Scientist: The target is an HTH hxlR-type domain-containing protein from Candidatus Saccharibacteria.

Target sequence: MSMCDSFKNDPKFKEALRVVGDFWTLRIIAALENEDLRFCGIERALTDSNPATLTNRLKKLEEHKIVARREDNGDTVYTLTRHGAALLPIVQQVHQFTQEV

Starting minibinder: SKWQKELNKEFAELVDEAKEKVRRQRDLKKLEKARKTVENLLEKIADEIKEFEKDIKDDDDRFVYNLLNDMYMKIEELLDVVEEQIEEVKNQ

Modelled complex:
Amino acid sequence: MSMCDSFKNDPKFKEALRVVGDFWTLRIIAALENEDLRFCGIERALTDSNPATLTNRLKKLEEHKIVARREDNGDTVYTLTRHGAALLPIVQQVHQFTQEV
Amino acid sequence: SKWQKELNKEFAELVDEAKEKVRRQRDLKKLEKARKTVENLLEKIADEIKEFEKDIKDDDDRFVYNLLNDMYMKIEELLDVVEEQIEEVKNQ
């Protein structure tokens, strides 16, 4: 079991999954805002994910050209496309508004 | 497309949560701040729409342009809810 997968009993992980269910797209986009990340790096940034859920969501984002995948020294790296970058501030601001109002 | 509808649904649900929070807010100062925040967001989305309009090269660009316009309309609905809630609180 990798350290990336070891958070399943964390109460914060369980609570975050309940709160952000349909919003995983924006969290993945936010994680890629400032840097390209490997799968494990995204998983660490989203402390409340499991690998199967993250894999499915990354696949959808790639299929919809919000996220791109490339090979870097034998590792798969995910990057935010121009399309993802255009959507990011809007989705983040609505989420932040909901938390602060 | 079917994918476009799925993304619009996720965003609509995010905005619906925001609408519900606004409808529960009764502090006029917070509501006036919320109005300004939504007005500023509409300006940012409009600016992004204009930037995409200048540089639409393919179907993927067109998709994002259309999605930005759909988001703009949903945020306009949020502004309406904020303004309605301000009037509701003032009339008590």

All structures and outcomes here are computed predictions, untested by experiment.

Does F to M at position 63 of the binder improve complementarity with the target?

Colleague: No, predicted binding is about the same. The binder's F63, in helix 3, has no steady target contact, while methionine rests against target H64. Elsewhere, binder E10 loses its hydrogen bond to target T25, and binder E17 leaves target F23. The starting design remains the baseline.

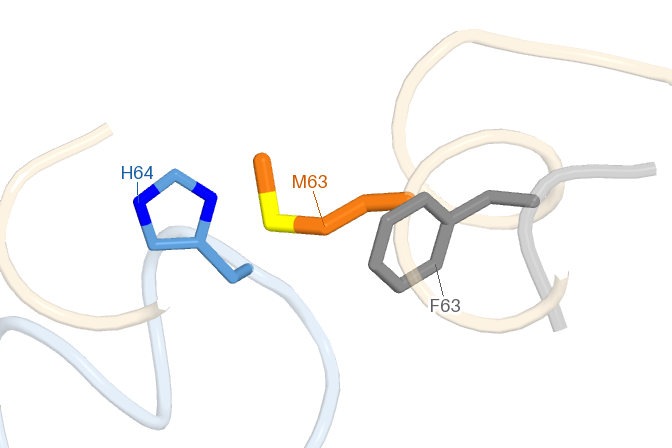
F to M at position 63 beside target H64, with the old side chain gray, the new one orange and target residues blue. Throughout, dashed lines are the polar contacts of just the one model drawn; some don't hold up in repeat predictions, and the text doesn't count them.

Scientist: Any binding penalty from D to R at position 61?

Colleague: None is predicted, and no bonus either. In helix 3, aspartate forms a salt bridge with target R82 and a hydrogen bond to target H83. Arginine only grazes that histidine, while binder L41 picks up target I90. Those polar links seem dispensable, though D61 stays.

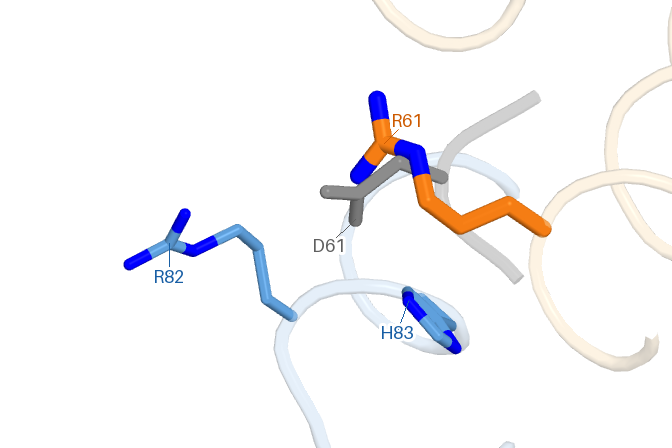
D to R at position 61, with target R82 and H83.

Scientist: Is I to V at position 45 a gain-of-affinity mutation?

Colleague: No, modelled affinity is essentially unchanged. Both side chains reach from helix 2 to target I90, so the smaller hydrophobic group apparently suffices. The baseline keeps isoleucine.

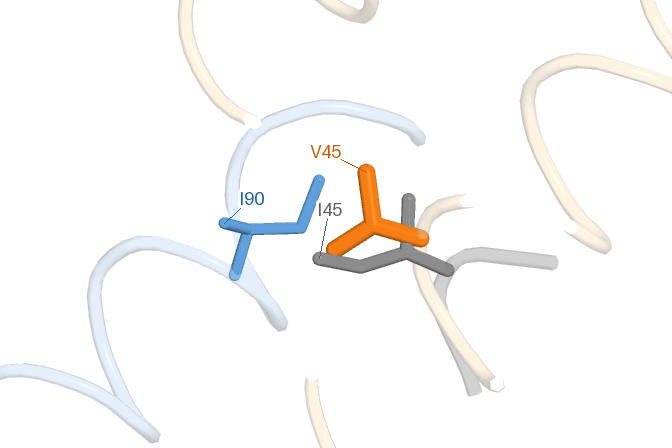
I to V at position 45, with target I90.

Scientist: After F to Y at position 52, does the binder attach better?

Colleague: Yes, it is predicted to attach better. The helix 2 phenylalanine lies against target R82, H83 and A86. Tyrosine keeps the latter two contacts and adds a hydrogen bond to H83. Binder L41 also gains target I90, while binder E17 loses target F23. The hydroxyl plausibly helps by giving the histidine a polar partner without sacrificing the ring. This variant becomes the baseline.

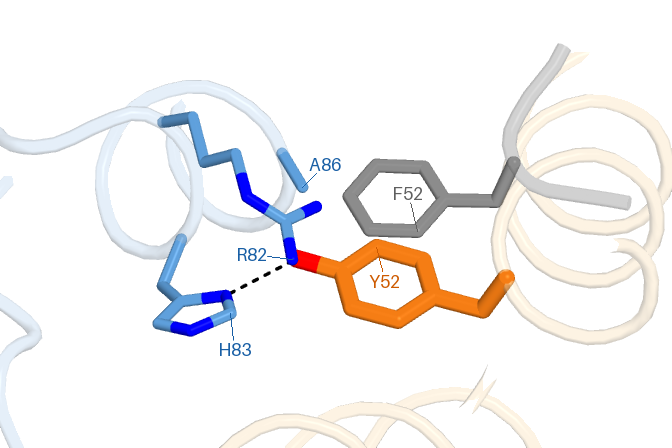
F to Y at position 52, with target R82, H83 and A86.

Scientist: Does T to Q at position 37 make the interface more complementary?

Colleague: Yes, computed binding improves. Both residues touch target F97 from helix 2, but glutamine also hydrogen-bonds to target E100, probably because its longer side chain brings an amide within reach. Binder E17 and K21 gain contacts with target F23 and V101, respectively. Q37 joins Y52 in the baseline.

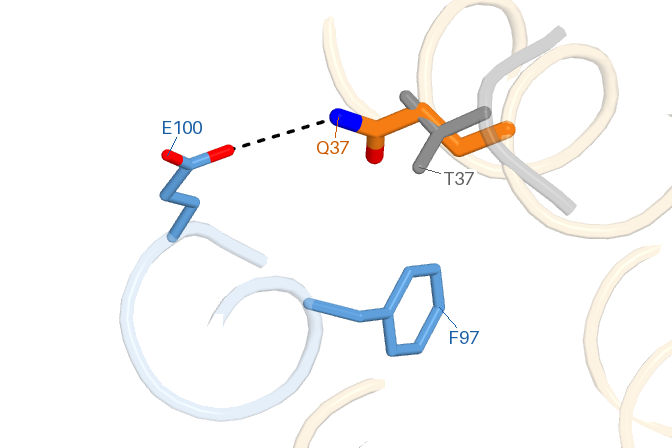
T to Q at position 37, with target F97 and E100.

Scientist: Is there a binding penalty for E to L at position 32?

Colleague: Neither a penalty nor a bonus is predicted. This helix 2 position makes no lasting target contact with either residue, so the added hydrophobic surface seems to have no partner. Glutamate stays.

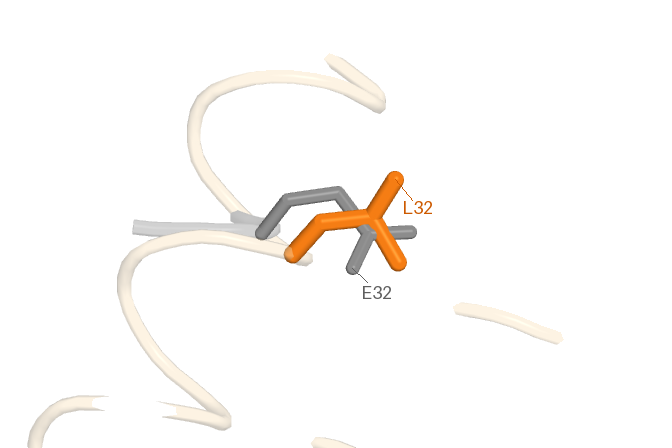
E to L at position 32, with no target residue close enough to draw.

Scientist: Does A to G at position 34 raise affinity?

Colleague: No, expected affinity holds about level. Alanine in helix 2 sets its methyl group against target F97, which glycine hardly reaches, and binder K21 loses target V101. These contacts appear to matter little, and the baseline is unchanged.

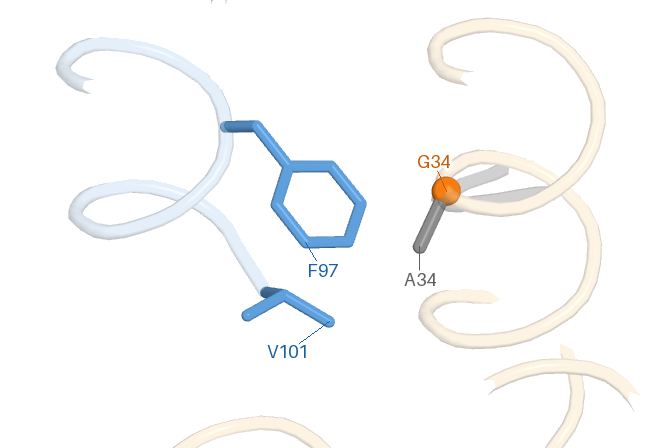
A to G at position 34, with target F97 and V101.

Scientist: With L to K at position 78, does the binder hold the target better?

Colleague: No, it is predicted to attach far less well. Leucine in helix 3 sits against target F97. The lysine variant cannot be placed reliably on the target, so its contacts are unknown. A likely cause is the cost of burying a charge among the nonpolar side chains around that ring. Leucine is retained.

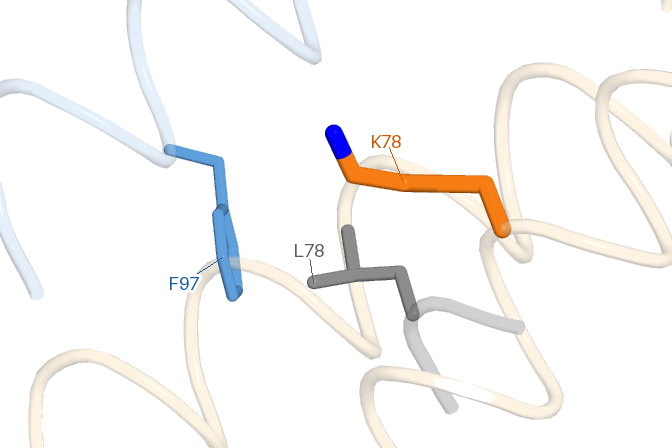
L to K at position 78, with target F97 and the variant laid onto the earlier design's pose.

Scientist: Does W to L at position 3 improve the fit to the target?

Colleague: Yes, predicted binding improves. In the baseline, this helix 1 tryptophan touches target T25, R57, K60, L61 and H64, and leucine keeps only the last three. Binder E17 gains target T98, binder L14 and E17 lose target F23, and binder D60 loses target H64. A smaller side chain may settle more easily here, but the contacts alone don't explain the gain. The baseline now carries L3, Q37 and Y52.

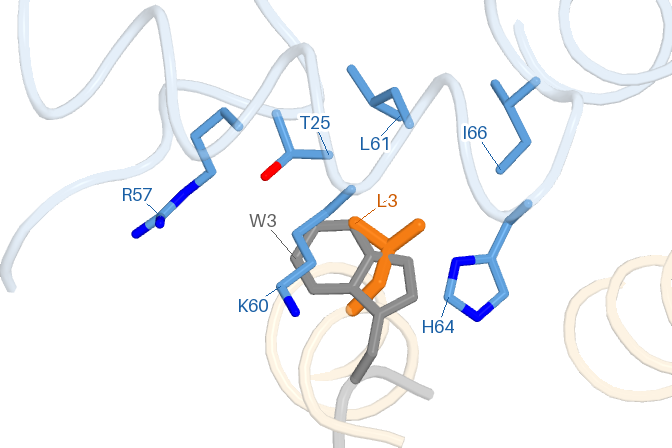
W to L at position 3, with target T25, R57, K60, L61, H64 and I66.

Scientist: Any cost to binding from E to T at position 10?

Colleague: Yes, a large predicted penalty. The helix 1 glutamate nestles against target F23, T25 and L26, hydrogen-bonding to the T25 side chain and the backbone of W24, T25 and L26. Threonine touches only target G21, and the binder shifts. Binder L3 loses target K60 and L61, and binder L7 loses target T25, although binder K21 and Y52 gain target T98 and R82, respectively. Glutamate probably caps the start of a target helix, where exposed backbone NH groups welcome a negative charge. Threonine is short and neutral. E10 stays.

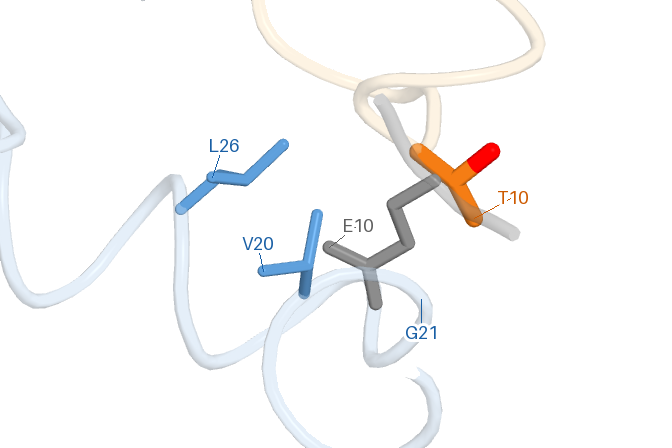
E to T at position 10, with target V20, G21 and L26 and the old binder laid onto the new pose.

Scientist: Is E to L at position 48 a gain-of-affinity mutation?

Colleague: No, computed affinity is much the same. Either residue leans on target A86 from helix 2, suggesting that glutamate's carbon stem already supplies enough packing. The mutation is not kept.

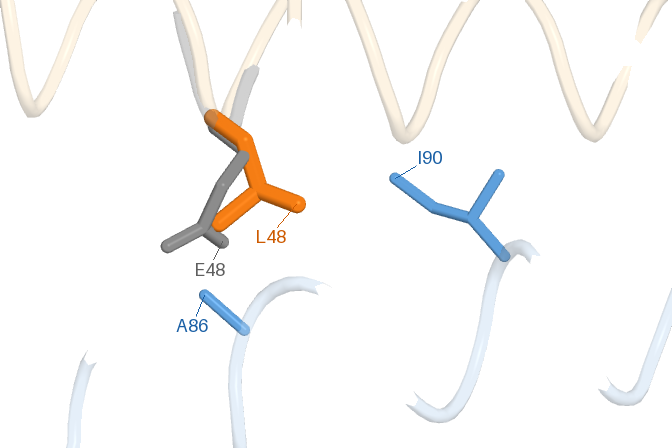
E to L at position 48, with target A86 and I90.

Scientist: On the current baseline, does A to G at position 34 help the binder attach?

Colleague: No, it is predicted to attach about as before. Glycine again gives up most of alanine's contact with target F97. This time binder L14 gains target F23 and binder K21 hydrogen-bonds to the backbone of target T98, without net benefit. Alanine remains.

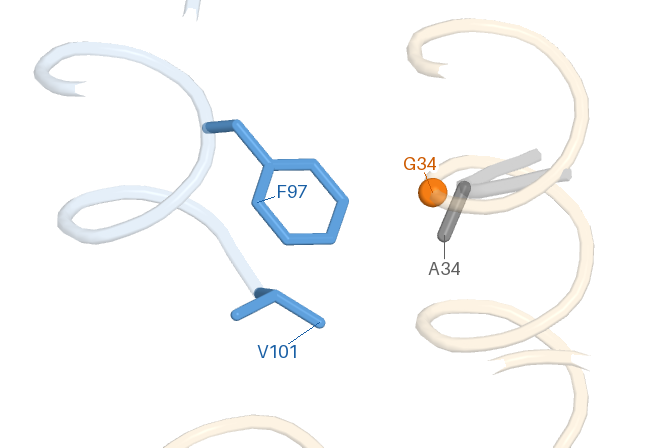
A to G at position 34, with target F97 and V101.

Scientist: Does K to Q at position 9 improve complementarity?

Colleague: No, modelled binding is about unchanged. The helix 1 lysine merely brushes target V20 and glutamine has no stable contact, so the position looks peripheral. The baseline keeps lysine.

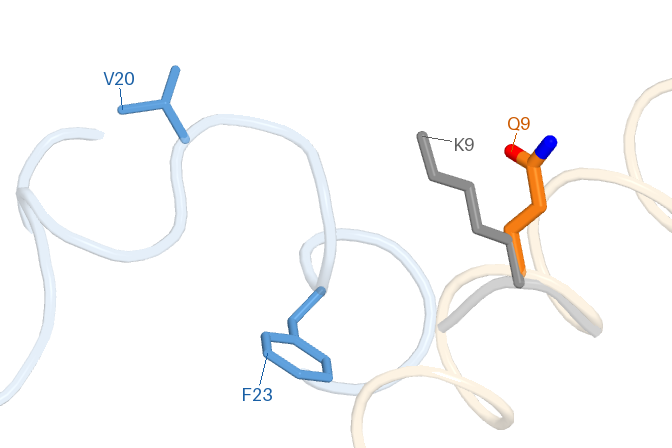
K to Q at position 9, with target V20 and F23.

Scientist: Any binding penalty from L to I at position 7?

Colleague: None in the prediction, and no bonus. Both isomers meet target T25 from helix 1, and binder L14 gains target F23. Their similar size and chemistry may make them interchangeable here. Leucine stays.

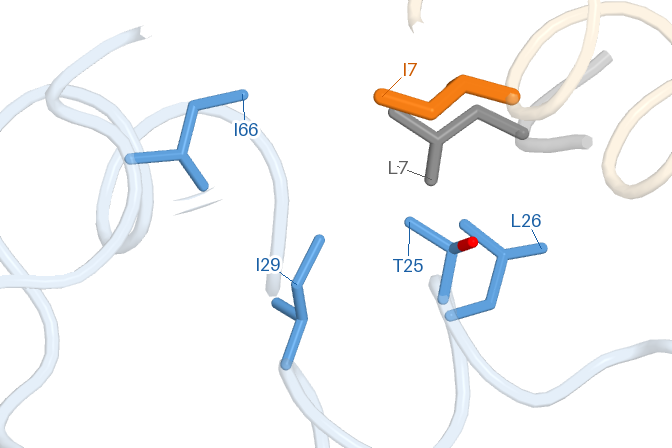
L to I at position 7, with target T25, L26, I29 and I66.

Scientist: Does L to F at position 7 bring a gain in affinity?

Colleague: No, predicted affinity stays about level. The ring trades target T25 for L26 and L87, while binder M71 loses its contact with target L87. Packing seems to be redistributed rather than improved, and the baseline stands.

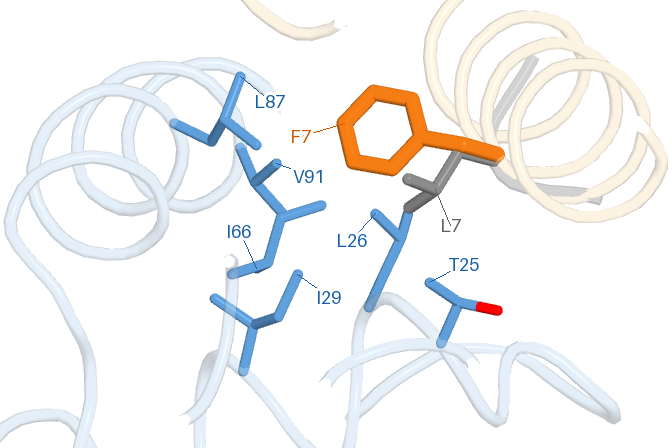
L to F at position 7, with target T25, L26, I29, I66, L87 and V91.

Scientist: After E to Y at position 10, does the binder attach better?

Colleague: No, its predicted attachment is far weaker. Tyrosine still touches target F23 and L26 and hydrogen-bonds to the backbone of target V20, but glutamate's bonds to target W24, T25 and L26 vanish. Binder D61 also loses its salt bridge with target R82. As with threonine, the missing helix cap is the likely cause, and glutamate is kept.

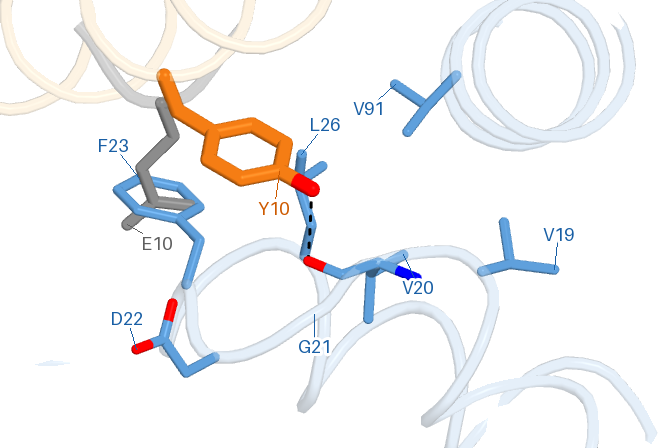
E to Y at position 10, with target residues including V20, F23 and L26.

Scientist: Does L to I at position 67 improve the fit at the interface?

Colleague: No, computed binding is about the same. Both residues contact target L87 from helix 3, which suggests either branching pattern fits. Leucine stays.

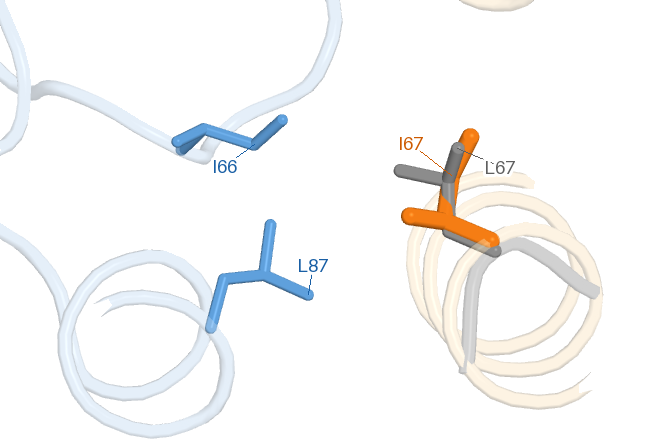
L to I at position 67, with target I66 and L87.

Scientist: Which design is best overall?

Colleague: The one combining W to L at position 3, T to Q at position 37 and F to Y at position 52. It is predicted to bind far better than the start, and its interface is modelled with confidence.

Its sequence: SKLQKELNKEFAELVDEAKEKVRRQRDLKKLEKARKQVENLLEKIADEIKEYEKDIKDDDDRFVYNLLNDMYMKIEELLDVVEEQIEEVKNQ

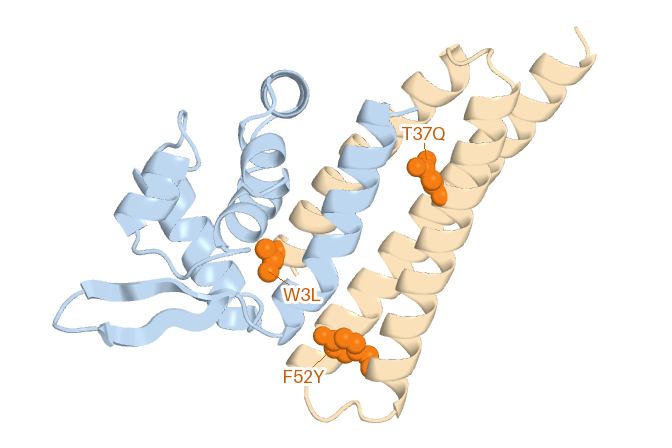
The whole final complex, with the target pale blue, the binder pale orange and side chains that differ from the start as orange spheres.

Scientist: What does this target want from a binder?

Colleague: The predictions favor two anchors: glutamate at binder position 10, bonding to the backbone of target W24 through L26, and a nonpolar residue such as leucine at 78, against target F97. Between them, binder F11, L14, L41, I45, L67, L68 and M71 cover the hydrophobic strip of target L87, I90, V91 and V94, where conservative swaps at binder 45 and 67 make little difference.

They also favor side chains that keep their packing while adding a hydrogen bond, namely tyrosine at 52 for target H83 and glutamine at 37 for target E100, along with leucine over tryptophan at 3. Extra hydrophobicity at 32 or 48 brings no predicted gain. The changes to avoid are removing the carboxylate at 10 and putting a charge like lysine's at 78.